Mutating a minibinder against a bacterial histidine kinase

The target sequence, from a Pseudomonadota histidine kinase: MVGGIAGTTDATVHLANRLLSLARAEHGAAEGELQHVSLTGLARQVGLELAVEAVKKDIDLSFEGQREVRVRGHELLLHEMLANLVDNAIRYTPAGGRLVIRVFKVDVPMLEVEDSGPGIPESERERVFAPFYRAATAQAVNAAGSGLGLTIVRDIAAMHGASVELLDGAQGAGLKVRILFPL

The starting binder, 66 residues long: QGHKTKIRFTYFDPDDEVTLHYDPEHGRIYVDSKNATTVEILVDADDVDSSEQIKALVEEAEKAAQ

Backbone model:
């Protein structure tokens, strides 16, 4: 029999963290002027901050980006959004998997986080933005998780005038979350 | 024998025109750029306890690649 006190405590901590992230996103929007934020620098920083978690789970971590892509935004909120995206990728990708963070400007600045996990069926992609929603595949992979955290990602993106797309990952496996920022 | 986890950072020059090629057969984006710098380290989970250790390894590799 596995599970018990450690598993329950972990789930409670994740729920509290998700609630705090949502509250901070709403509070931050009320307080700030937009800044010039290096999306490249921020994404690199978040990738490095969570790299130990990826290594401990045997997940290859890659970053691909133009050296300097900037957006107008709130740095703390964008950090929280990136942290949620990368943390989701690590939590929902089985050991031996991979994740990629991409930052490019083609027409507009683009942030993308792709993993090799179970993905989200197209039929559930509208529902995953509800607070605390968990797809059945996420429950099978991470029973301790409090949800996908995509509500906070959507809310922070909206505060920045950015759009969120959910796409299939490479070769139809995994999830790709793409954020497109305005100029 | 232990497996080592790959940490890889690829950078493109700021002024490069990045062409994103959508591959519908594989559902992925290819990046076409003349100048890319790739830094890669292989990390054993038993050798690291913190993000600062991994950051230091990546930064050392980035400096060496310049």
């Amino acid at each position: 029999m596995v599970g018990g006190i450690a598993g329950t405590t972990d789930a409670t901590v994740h729920l509290a963290n998700r609630l705090l992230s949502l509250a901070r996103a709403e509070h931050g929007a009320a307080e700030g002027e937009l800044q010039h934020v290096s999306l490249t620098g921020l994404a690199r920083q978040v990738g490095l901050e969570l790299a130990v978690e990826a290594v401990k789970k045997d997940i290859d971590l890659s970053f691909e980006g133009q050296r300097e892509v900037r957006v107008r935004g709130h740095e703390l909120l964008l950090h929280e959004m990136l942290a949620n995206l990368v943390d989701n990728a690590i939590r929902y990708t089985p050991a031996g998997g991979r994740l990629v963070i991409r930052v490019f400007k083609v027409d507009v600045p683009m942030l993308e986080v792709e993993d090799s996990g179970p993905g989200i069926p197209e039929s559930e992609r509208e529902r995953v933005f509800a607070p605390f929603y968990r797809a059945a595949t996420a429950q099978a992979v991470n029973a301790a998780g409090s949800g996908l955290g995509l509500t906070i990602v959507r809310d922070i993106a909206a505060m920045h005038g950015a759009s969120v797309e959910l796409l299939d990952g490479a070769q139809g496996a995994g999830l790709k979350v793409r954020i497109l920022f305005p100029l | 024998q232990g497996h080592k986890t790959k940490i890889r950072f690829t950078y493109f020059d700021p002024d490069d025109e990045v062409t994103l090629h959508y591959d519908p057969e594989h559902g992925r984006i290819y990046v076409d750029s003349k100048n890319a710098t790739t830094v890669e380290i292989l990390v054993d989970a038993d050798d690291v306890d913190s993000s600062e250790q991994i950051k230091a390894l990546v930064e050392e590799a980035e400096k060496a690649a310049q």

The site centers on a target strand running from Asp60 to Gln66, with a neighboring helix that carries Arg44, Leu48, Val52, Val55 and Lys56. The binder's first strand pairs with that strand through backbone hydrogen bonds, while its helix rests against the target's helix. Every structure and every effect on binding described here comes from computation, not experiment.

Round 1. Modeling suggests that, with R8L/D49L/S50L, the binder loses a great deal of affinity. Binder Leu8 preserves the strand pairing, but Leu49 cannot replace the aspartate's salt bridge to target Lys56. That lysine also loses its hydrogen bonds with binder Ala45 and Val48, so the loop may have lost a polar anchor. The starting design stays.

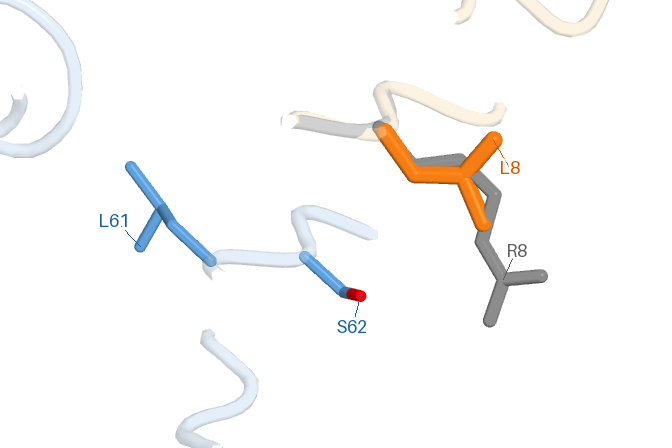
R8L beside target Leu61 and Ser62, with the old side chain gray, the new one orange and target residues blue. Each close-up shows one of several predicted models, with close polar atoms joined by dashes; a bond that most other predictions lack is treated as absent in the text.

Round 2. The H3Y/T5L/F9I/V18H variant loses much of its predicted affinity and is dropped. Binder positions 3 and 5 both stop hydrogen bonding to target Asp58. Binder Phe9 spans target Arg44, Leu48, Leu61 and Phe63, whereas the smaller isoleucine reaches only Phe63. Either loss could matter.

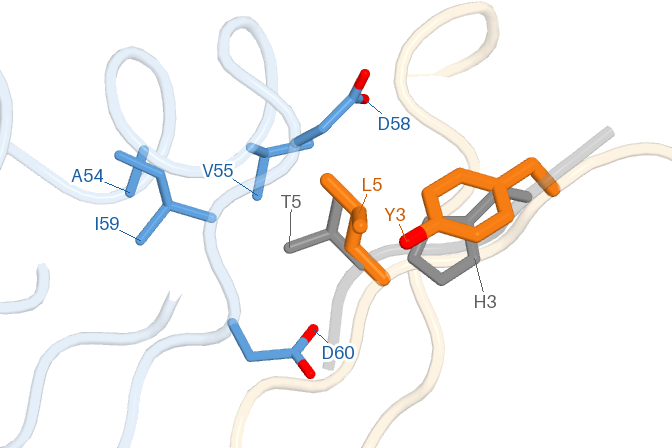
T5L and H3Y near target Val55, Asp58 and Asp60.

Round 3. Basically, R8Q/D16Q/E62L pushes predicted binding sharply downward, and the mutations are discarded. Binder Gln8 keeps the backbone pairing, and position 16 has no lasting contact before or after. The likelier cost lies at target Arg44, which loses both its salt bridge with binder Glu62 and its packing against binder Tyr11.

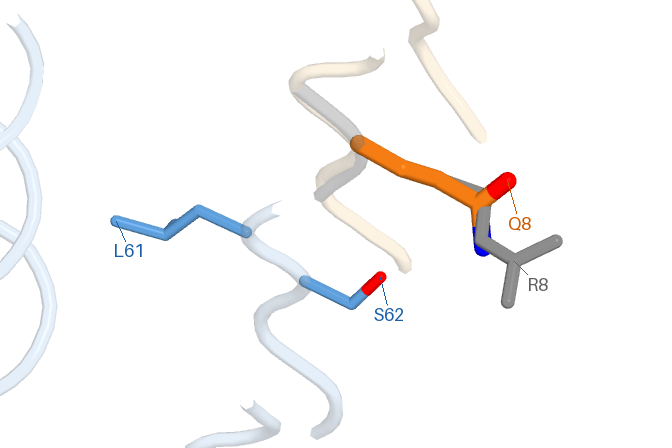
R8Q beside target Leu61 and Ser62.

Round 4. Consider Y11Q/D49T/K55Y, which is predicted to worsen binding greatly. Binder Tyr11 hydrogen bonds to target Arg44 and lies against Arg44, Phe63 and Arg67; glutamine retains only the Arg67 contact. The salt bridge to target Lys56 goes too. New packing between binder Tyr55 and target Leu48 apparently cannot compensate, and the starting design stands.

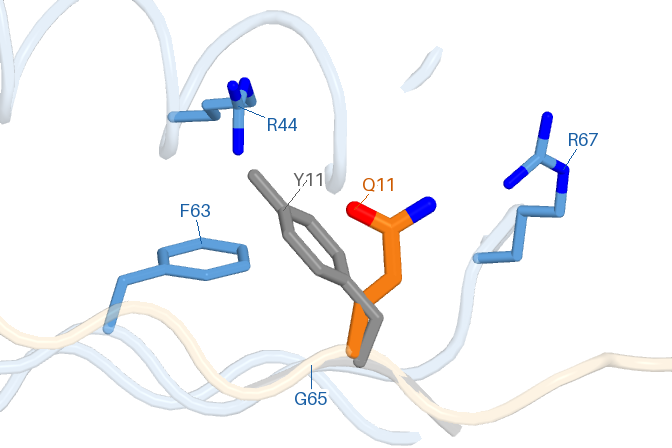
Y11Q among target Arg44, Phe63, Gly65 and Arg67.

Round 5. D13E/I29D/V31A is expected to leave the binder holding the target more tightly. Binder Glu13, one carbon longer than aspartate, reaches target Arg67 to form a salt bridge. Binder Asp29 forms another with target Arg178, despite the like charge of nearby Glu112, and binder Ala31 maintains contact with target Phe104. The added charge pairs plausibly explain the gain, and this becomes the best design so far.

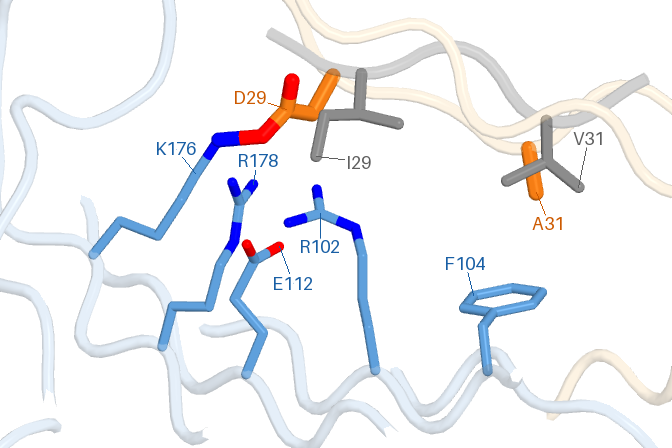
I29D and V31A with target Phe104, Glu112 and Arg178.

Round 6. Modeling suggests that, with Y30V/T37Q/A45S/S50T, the binder gains affinity. Binder Gln37 hydrogen bonds to target Arg67, which the shorter threonine by now only grazes. Elsewhere, binder Phe12 meets target Glu64, and binder Tyr22 settles against target Ala170 and Gln171. These gains seem to outweigh the contacts lost between binder position 45 and target Lys56. All four mutations carry forward.

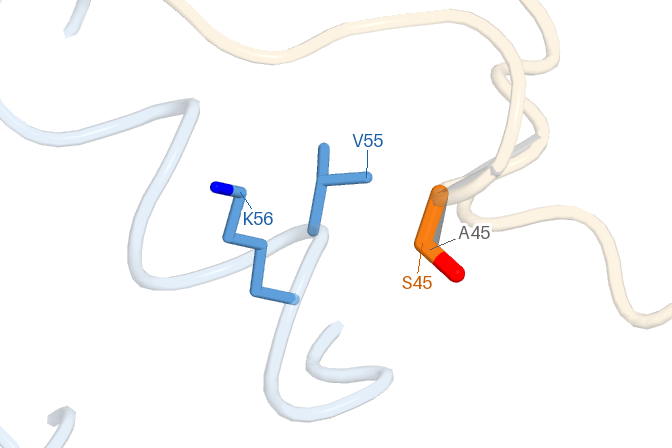
A45S beside target Val55 and Lys56.

Round 7. The R28Y/S45P variant loses predicted affinity. In the best design so far, binder Arg28 forms a salt bridge with target Glu64, hydrogen bonds to Ser62 and lies against Arg98 and Val100. Tyrosine does none of this. Binder Pro45 recovers contact with target Lys56, seemingly too little in exchange, and neither mutation is kept.

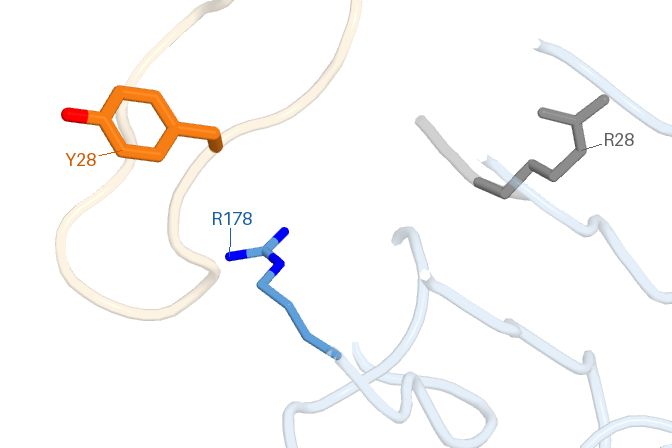
R28Y near target Arg178, with the old binder laid onto the new pose.

Round 8. Basically, T10I/Y11D/D29I sends computed binding steeply downward and is set aside. The variant cannot be placed reliably on the target, so its contacts are unknown. One suspect is the loss of binder Tyr11's ring, as in round 4. The mutations also replace binder Thr10, in the paired strand, and Asp29, which now has a backbone hydrogen bond with target Arg102.

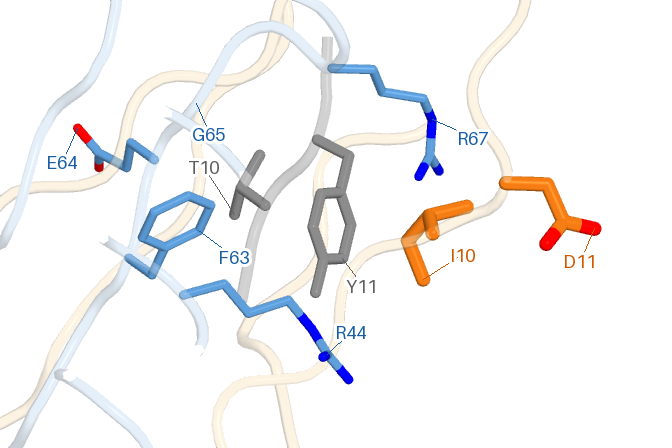
Y11D and T10I laid onto the earlier design's pose, near target Arg44, Phe63, Glu64 and Arg67.

Round 9. Consider D29W/I54M, which weakens modeled binding severely. Binder Met54 touches target Ala51, Val52 and Val55, just as isoleucine does. Binder Trp29, however, loses the hydrogen bond with target Arg102, and binder Tyr22 leaves target Ala170 and Gln171. The bulky tryptophan may unsettle this side of the interface, though methionine could share the blame. Both are dropped.

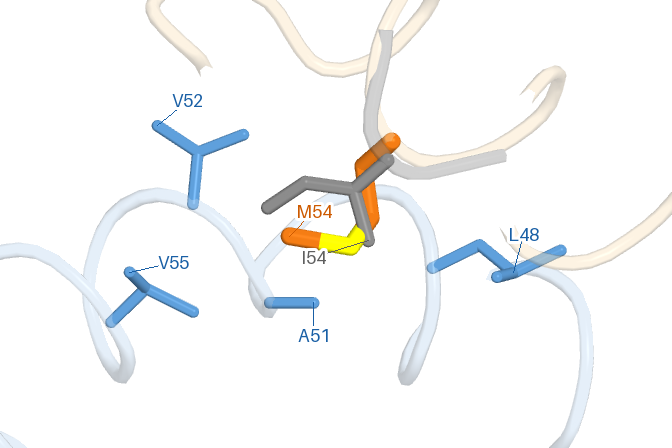
I54M facing target Leu48, Ala51, Val52 and Val55.

Round 10. R8Y/R28L/I54F/E62F is expected to leave the binder attached far less tightly, and is not kept. No trustworthy bound arrangement emerges, so new contacts offer no explanation. Removing the binder's charged partners for target Glu64 and Arg44 is one possible cause, and crowding by three new aromatic rings is another.

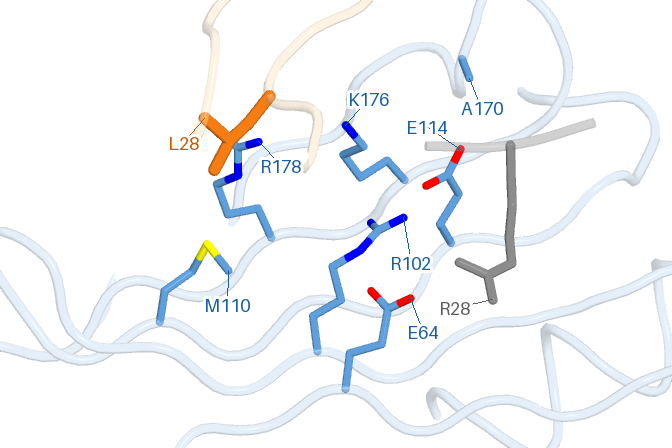
R28L laid onto the earlier design's pose, near target Glu64, Arg102 and Glu114.

Round 11. Modeling suggests that, with L20D/Q37N/T50R, the binder loses affinity. Binder Asn37 has glutamine's amide on a shorter chain and no longer hydrogen bonds to target Arg67, which hints that reach matters. Binder Asp20 and Arg50 find no firm partners, and Tyr11 and Phe12 lose some packing, although Tyr22 gains contacts. The best design so far is unchanged.

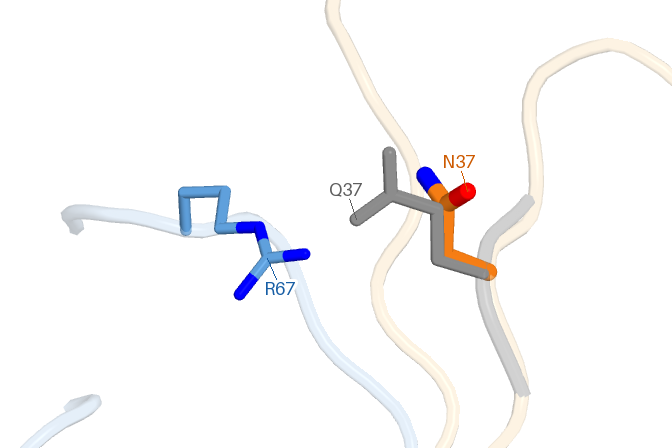
Q37N beside target Arg67.

Round 12. The V30Y/S45P variant loses affinity in the model and is discarded. Binder Pro45 again engages target Lys56, but binder Tyr30 makes no stable contact, and Phe12, Tyr22 and Arg28 each give up an interaction. Proline now appears in two weaker predictions, though never alone, so its own effect remains uncertain.

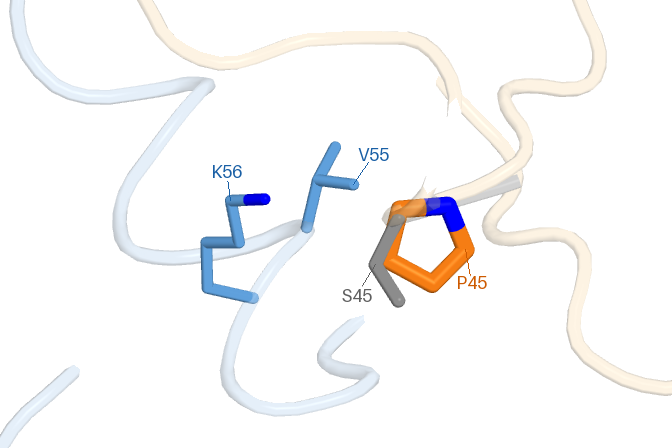
S45P beside target Val55 and Lys56.

Round 13. Basically, V18I/H26Y pushes predicted binding upward, and both mutations carry forward. Binder Ile18, slightly larger than valine, touches target Gln66 as well as Phe104, and binder Pro14 gains a backbone hydrogen bond with that glutamine. Binder Tyr26 preserves a backbone hydrogen bond with target Arg98, while binder Asp29 no longer sits close to target Glu114. Fuller packing and less charge repulsion may both help.

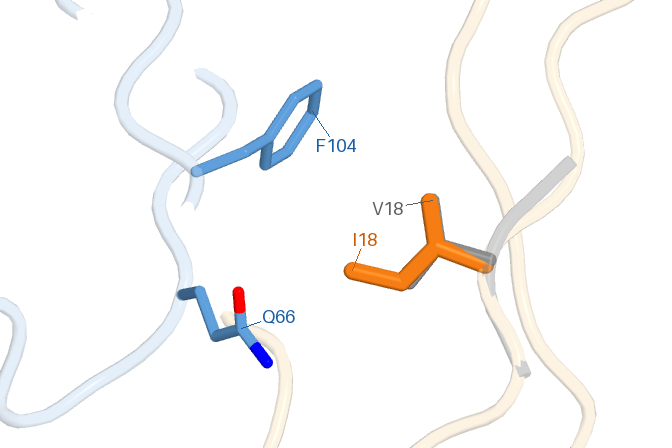
V18I with target Gln66 and Phe104.

Round 14. Consider R28Q/D44N/V48A/E62W, which is computed to make binding much worse. The salt bridges to target Glu64 and Arg44 disappear, although binder Trp62 still leans on the arginine. Binder Ala48 lets go of target Lys56, and binder Phe9 loses most of its packing. Bulk appears a poor substitute for paired charges here, and the set is rejected.

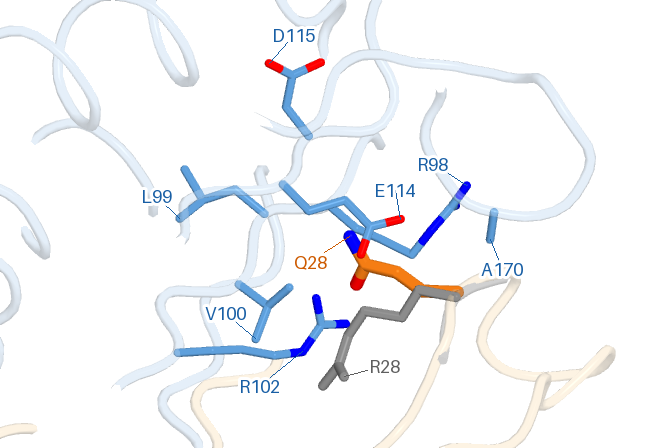
R28Q among target Arg98, Val100, Arg102 and Glu114.

Round 15. F12Y/Y22N is predicted to leave the binder gripping the target far less tightly. Binder Tyr12 retains the backbone pairing but stops packing against target Glu64 and Gly65. The small Asn22 of the binder loses target Ala170 and Gln171, and binder Phe9, Tyr11 and Pro14 also shed contacts. Either the added hydroxyl or the missing ring could be responsible, and neither mutation is kept.

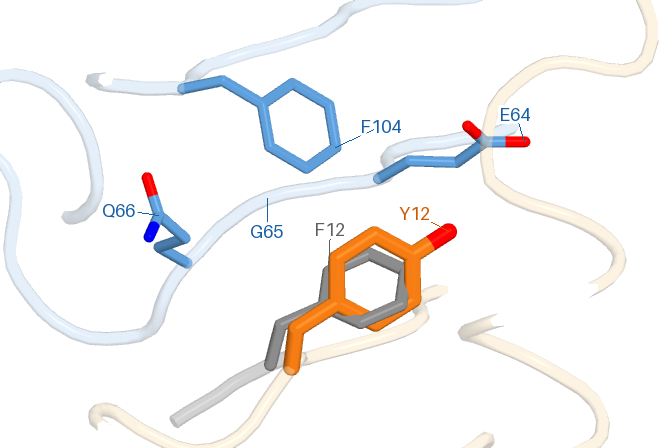
F12Y among target Glu64, Gly65, Gln66 and Phe104.

The best design overall comes from round 13. It combines D13E/I29D/V31A, Y30V/T37Q/A45S/S50T and V18I/H26Y, and is predicted to bind far better than the starting design, with a confidently modeled interface.

Its sequence: QGHKTKIRFTYFEPDDEITLHYDPEYGRDVADSKNAQTVEILVDSDDVDTSEQIKALVEEAEKAAQ

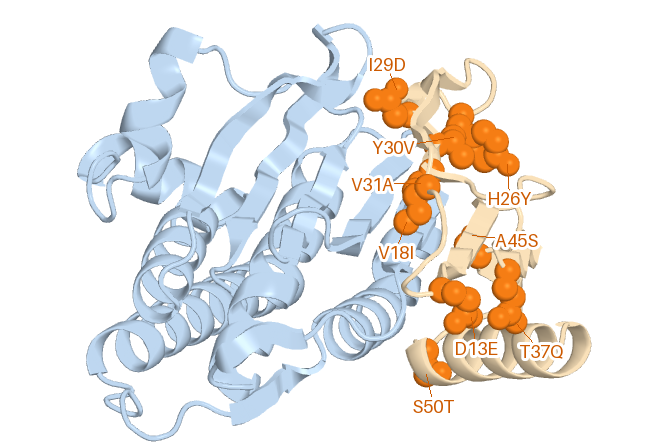
The final complex, with the target pale blue, the binder pale orange and side chains that differ from the start as orange spheres.

The predictions favor a binder that pairs its backbone with the target from Leu61 to Arg67 and presents aromatic rings from that strand, as binder Phe9, Tyr11 and Phe12 do. Against the target's helix they favor aliphatic side chains, such as binder Val43, Ile54 and Val58. On the other flank, binder Ile18 and Ala31 cover target Phe104, and binder Tyr22 supplies a ring for target Ala170 and Gln171.

Around this packing, the predictions favor complementary charges. Binder Glu13, Asp49 and Glu62 meet target Arg67, Lys56 and Arg44, respectively, and binder Arg28 meets target Glu64. Binder Gln37 adds an amide long enough to reach target Arg67.

Because every round changes several residues, these preferences are inferences. Still, the predictions argue against trading salt bridges for uncharged or greasy side chains, removing the rings at binder positions 9, 11 and 22, or putting hydrophobic bulk at position 29. They also give no support to replacing binder Arg8 or placing proline at position 45.